Tuning a minibinder against a HIRAN domain protein

The surface our binder covers is a patch of strands and loops with a helix at one edge. It offers hydrophobic side chains, exposed backbone and a scattering of charges, and it belongs to a HIRAN domain-containing protein from Planctomycetota.

Here is the target sequence, which may be just one domain of that protein: MKFLQRLLSKPAPPRVLAIRLFGPGNFDIEVSPLSTKSLDAFWKATSNEWTRKDEERHLYQRQSDAALVSDTEHRLPNAIRVEIAGKTIGHLSHNDALRLHRRICELGYDRIHSICLANLVGRPGFWDVTLDFNPNLADTKPASSEAGS

And here is the starting minibinder, 93 residues long: MSPREKRLAFIARLREYAEKLGFEVYGQYESPQSSILFMKFKDRIYVNATIYYLKDGSFMLVIITEYEASILTEKDLDKLLEKAKKVLEKLAQ

Every structure and every conclusion about binding here is computed, and none is measured.

The binder lays its strands across this patch. In the middle, its I36, F38 and N48 gather around target I115, while its S31 and S34 hydrogen-bond to target D65. Every mutation is in the binder, and target residues are always labelled as such. We compare each mutant with the parent sequence, meaning the best design so far.

1. Following Y26M, the complex shows greatly improved predicted binding. The tyrosine, on the first strand, lies against target A18 and hydrogen-bonds to its backbone, whereas methionine hardly reaches it. Elsewhere, F38 trades target R20 for target H113 and S114, and D43 meets target P13. Removing the ring may let the sheet settle differently, though the local contacts alone don't explain the gain. This mutant becomes the parent sequence.

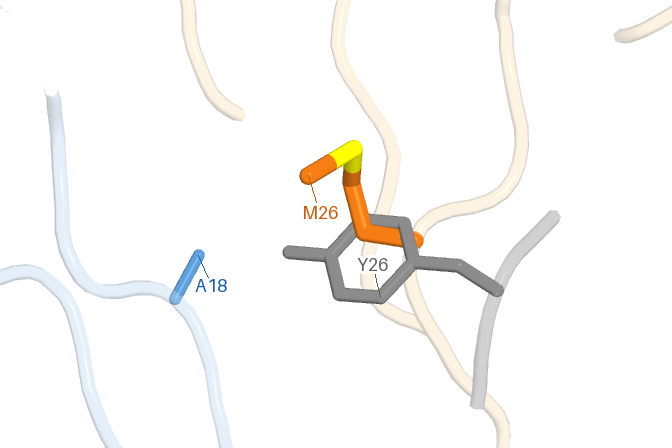
Y26M beside target A18, with the old side chain in gray, the new one in orange and the target in blue. In every panel, a dashed line is a polar contact in that particular model; only those that persist from model to model count as bonds in the text.

2. Q33L, Y46H and K55N on the target: probable impairment, the prediction says. Loop residue 33 loses its hydrogen bond to target R62. Yet H46 adds contact with target H113, and N55 hydrogen-bonds to target K44, A45 and N48. So extra contacts need not make a better design, and we keep the parent sequence.

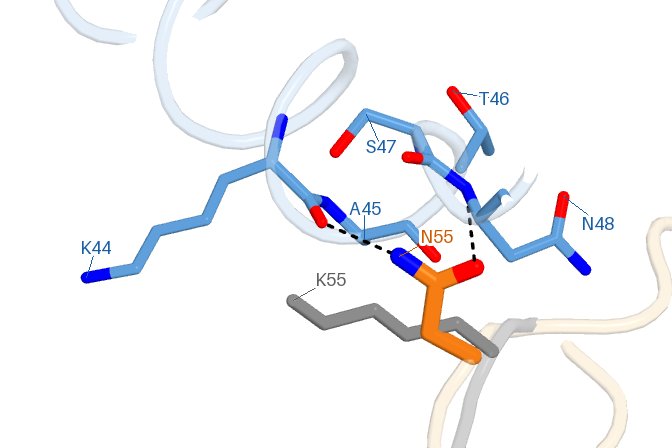
K55N with target K44, A45, T46, S47 and N48.

3. In this model, Q33L, L37I and I64Q appear to leave the binder better at binding the target. On the fourth strand, residue 64 exchanges packing against target G86 and H113 for a hydrogen bond to target E83. L33 only grazes the target, and residue 37 makes no lasting contact before or after. Meanwhile, E66 gains a salt bridge to target R111, and N48 a hydrogen bond to target H113. An amide plausibly suits this polar patch, but we can't divide the credit. All three mutations join the parent sequence.

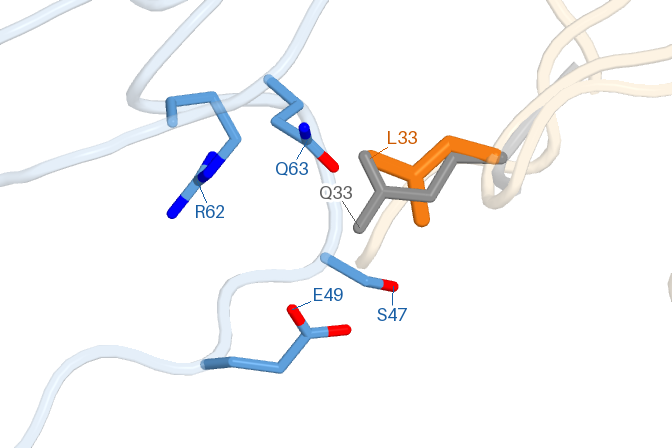
Q33L with target S47, E49, R62 and Q63.

4. Following F38Q, D43F and N48H, the modelled complex shows essentially unchanged binding. Q38 covers less of the target than the ring does, but hydrogen-bonds to the backbone of target I19. H48 bonds to the backbone of target H113, and F43 just brushes target P13. Gains and losses may cancel, and we carry nothing forward.

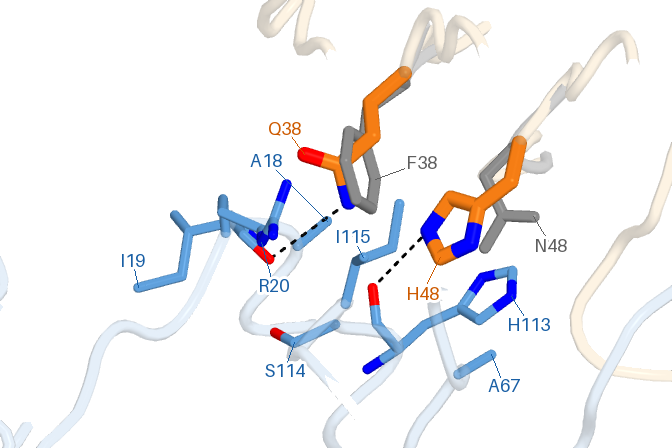
F38Q and N48H with target A18, I19, R20, H113, S114 and I115.

5. L54D on the target: probable impairment, and a large one in the model. Both side chains, on the third strand, touch A45 in the target's helix. The likely trouble is that aspartate must shed water to sit against a methyl group, which offers its charge nothing in return. The leucine stays.

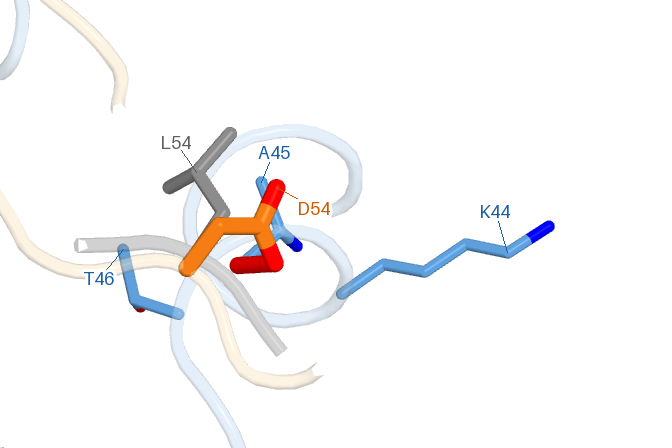
L54D with target K44, A45 and T46.

6. In this model, I36M, T65Y and E66Q appear to leave the binder far worse at binding the target. In the parent sequence, I36 rests on target I115, T65 skims the surface, and E66 pairs with target R111. Glutamine cannot keep that salt bridge, but the mutant can't be placed reliably, so the cause remains open.

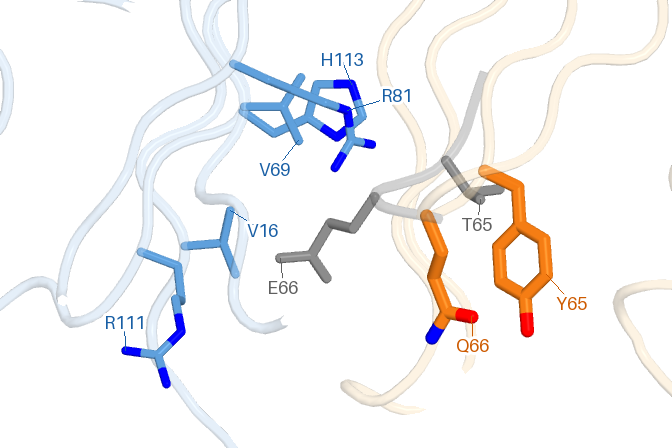
E66Q and T65Y with target V16, V69, R81, R111 and H113.

7. Following L33N, Y46F and E66L, the complex shows impaired predicted binding. Without its hydroxyl, residue 46 keeps target V16 but loses target A18. L66 packs against target V16 and H113 and gives up the salt bridge, while N33 makes only glancing contact. Either loss could contribute.

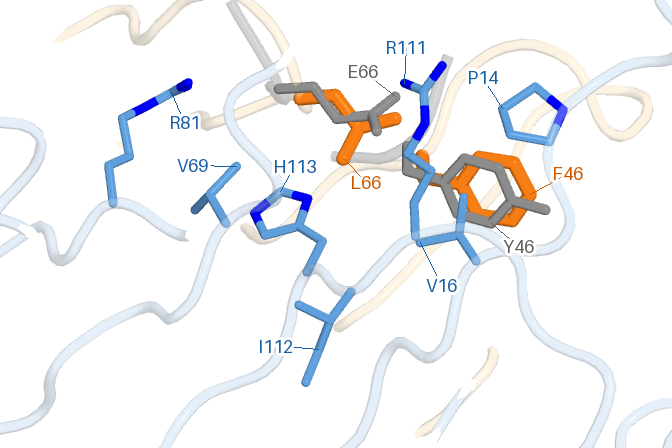
E66L and Y46F with target V16, R81, R111 and H113.

8. T50D, E66F and A69V on the target: probable impairment, predicted to be severe. T50 sits lightly beside target D65, so aspartate there brings two negative charges together. F66 spreads over target V16, V69 and their neighbours but forfeits the salt bridge, and binder residue 69 stays on target G86. Repulsion is a reasonable suspect, though it isn't tested alone.

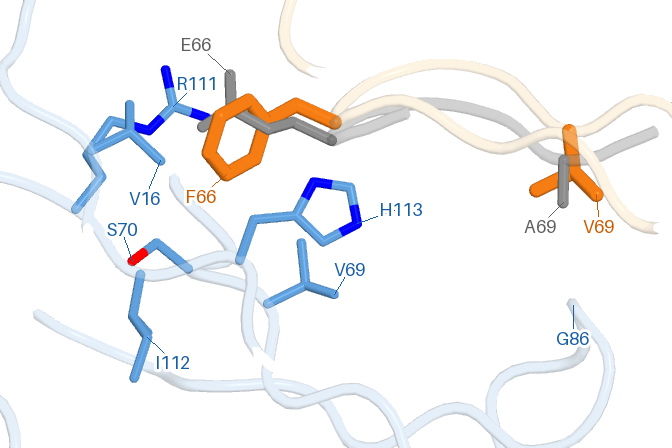
E66F and A69V with target V16, V69, G86, R111 and H113.

9. In this model, L33E, Y46F and A69L appear to leave the binder much worse at binding the target. E33 turns a faint contact into a salt bridge with target R62 and a hydrogen bond to target S64. F46 adds target H113, and L69 remains on target G86. However, F38 loses target R20 and S114, and N48 loses target I115. Perhaps the edges gain at the centre's expense.

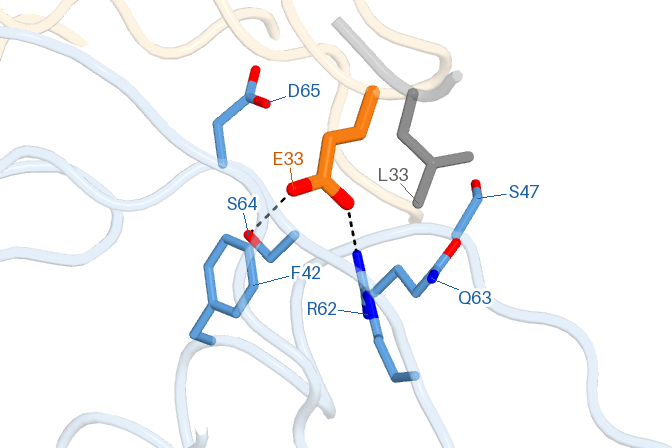
L33E with target F42, R62, S64 and D65.

10. Following Y46L, Y53L and V62Y, the computed complex shows sharply impaired binding. L46 keeps the tyrosine's partners and adds target H113, Y62 extends from target A85 to G86, and residue 53 stays off the interface. N48, though, lets go of target H113 and I115. A bulky ring at 62 might be propping the sheet away.

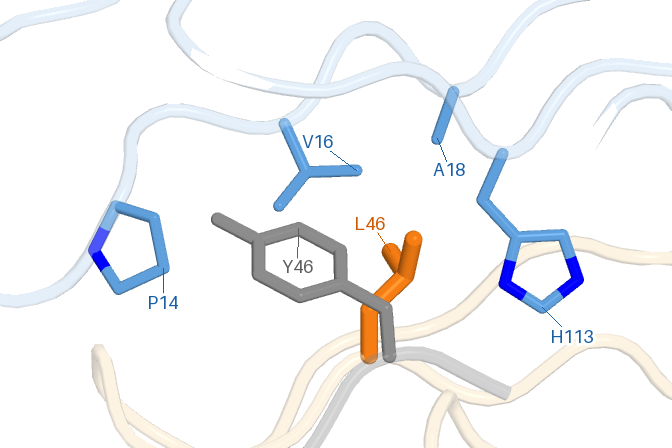
Y46L with target P14, V16, A18 and H113.

11. I36Q, T50W and K55Y on the target: a probable wash, by prediction. Q36 leaves target I115 to hydrogen-bond with target R20. W50 now covers target I115 and bonds to target D65, as S34 loses its own bond there. Y55 preserves the backbone-to-backbone bond with target A45. The tryptophan may make up for what is lost, but the parent sequence stands.

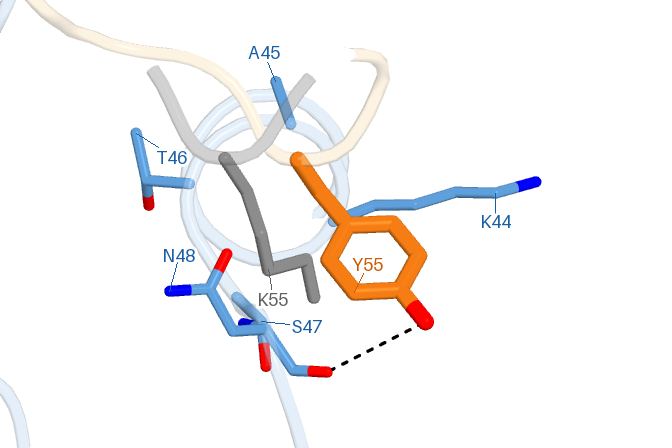
K55Y with target K44, A45, T46, S47 and N48.

12. In this model, Y29R, S31T and E66P appear to leave the binder far worse at binding the target. No dependable arrangement emerges, so we reason from the old contacts. Y29 lies on target R20 and F22, where arginine could meet repulsion. S31 bonds to target D65, where an added methyl might crowd. Proline removes the charge facing target R111 and restricts the loop.

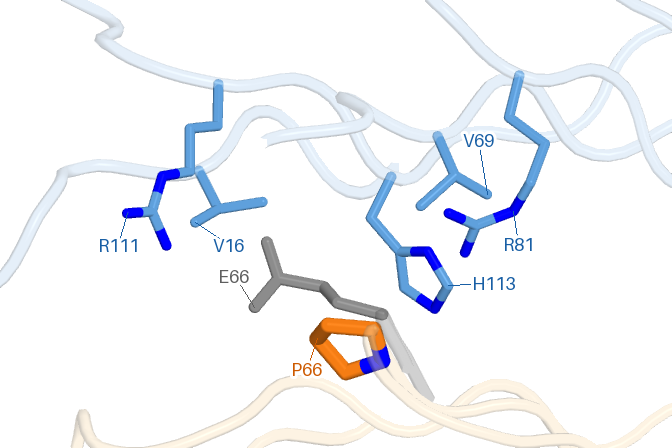
E66P, laid onto the parent sequence's pose, with target V16, R81, R111 and H113.

13. Following D43S, the complex shows about the same predicted binding. Serine touches target P13 just as aspartate does, which suggests that this loop contact doesn't need a charge. We retain D43.

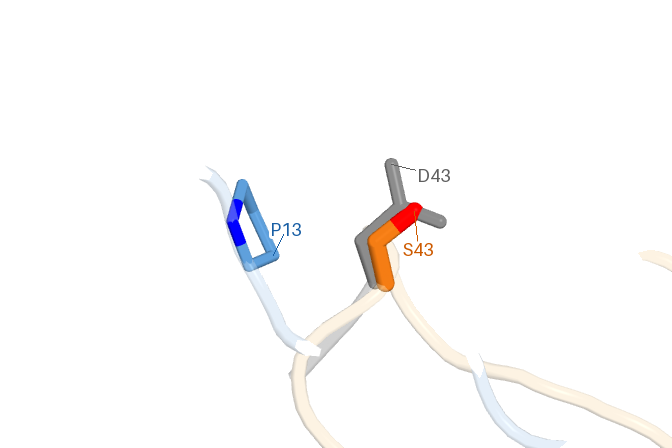
D43S with target P13.

14. I36D, N48Y and T65S on the target: probable impairment, computed to be large. Residue 36 abandons target I115 for a salt bridge with target R20, but also sits near the negative charge of target D65. Y48 loses the hydrogen bond to target H113, and residue 65 remains marginal. The new ion pair may be too little to pay for the repulsion and lost contacts.

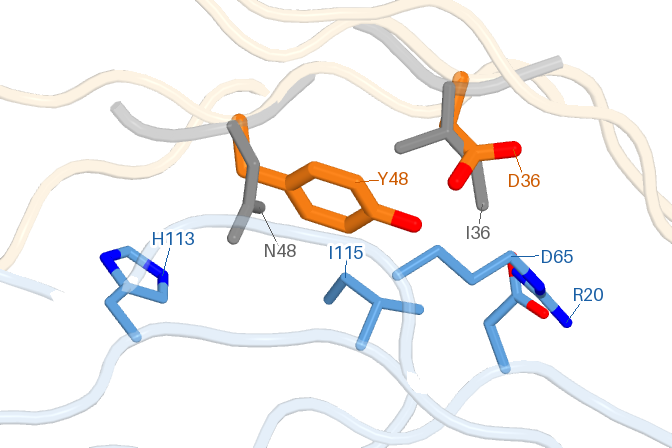
N48Y and I36D with target R20, D65, H113 and I115.

15. In this model, Y29L, Q64T and E66I appear to leave the binder no better or worse at binding the target. L29 holds target R20 but loses target F22, and residue 64 moves its hydrogen bond from target E83 to target H113. I66 replaces the salt bridge with packing on target V16, V69 and R111. That bridge therefore seems dispensable in this company. The parent sequence is unchanged.

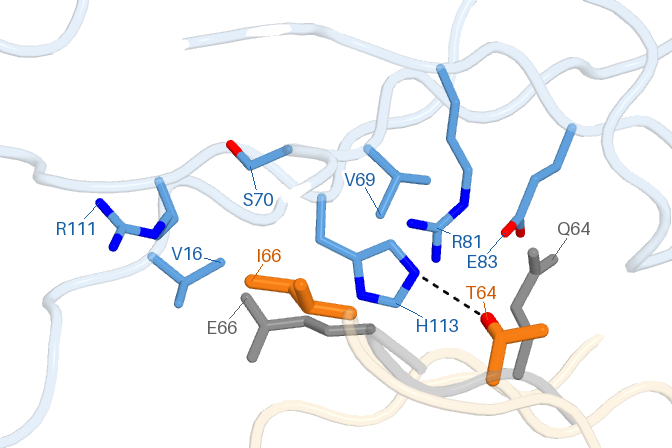
E66I and Q64T with target V16, V69, E83, R111 and H113.

16. Following F38V, L54K and E66K, predicted binding is heavily impaired. The model finds no convincing placement, so we have no new contacts to read. Valine shrinks a broadly packed side chain, K54 puts a charge where leucine meets target A45, and K66 would face positive target R111. Any of these could hurt.

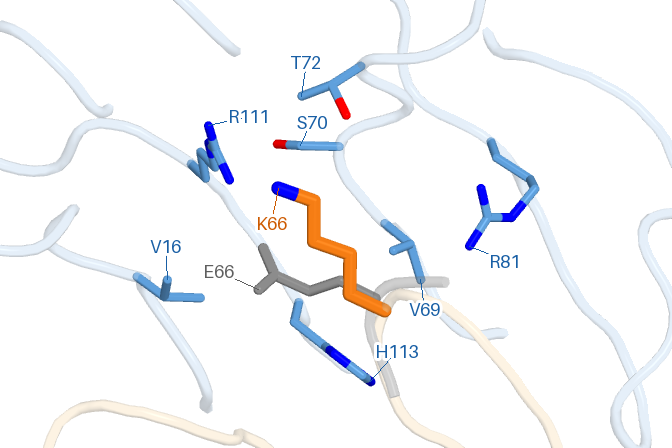
E66K with target V16, V69, R81, R111 and H113.

17. I36E, Y46V and Y52E on the target: probable impairment, again predicted to be large. Where this mutant sits is uncertain. In the parent sequence, these positions cover target I115, V16, A18 and F42, and Y52 bonds to target D65. Losing both rings while adding acids near that aspartate is plausibly costly.

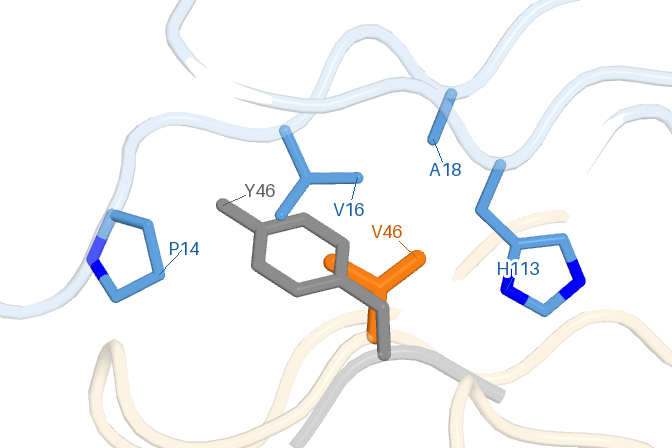
Y46V with target P14, V16, A18 and H113.

Our best design, then, is mutant 3, which carries Y26M, Q33L, L37I and I64Q and is predicted to bind far better than the start.

Its sequence is: MSPREKRLAFIARLREYAEKLGFEVMGQYESPLSSIIFMKFKDRIYVNATIYYLKDGSFMLVIQTEYEASILTEKDLDKLLEKAKKVLEKLAQ

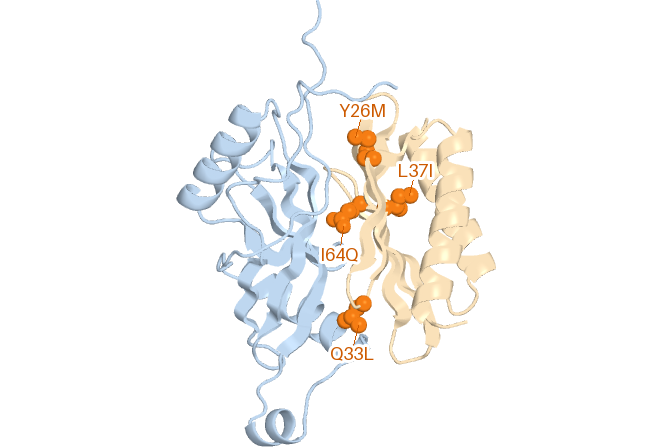
The final complex, with the target in pale blue, the binder in pale orange and the side chains that differ from the start as orange spheres.

So what does this target want? The predictions favor a covered hydrophobic centre, with binder I36, F38 and N48 over target I115, although some combinations substitute for them at no apparent cost. Toward the target's helix, they favor uncharged packing: Y52 and M60 on target F42, and L54 on target A45. They also prefer methionine to tyrosine at 26, the only improvement traced to a single mutation.

Around that centre, the favored design places neutral hydrogen-bond donors against the target's acids, with S31, S34 and Y52 at target D65 and Q64 at target E83. E66 pairs with target R111, though isoleucine is tolerated in one combination. Y46 looks worth keeping, since every mutant replacing it fares worse, but none tests it alone.

Finally, the predictions argue against a charge at 54, most clearly aspartate. More tentatively, because the evidence comes from combined mutations, they argue against acids near target D65, and against gaining contacts at the rim while loosening the centre.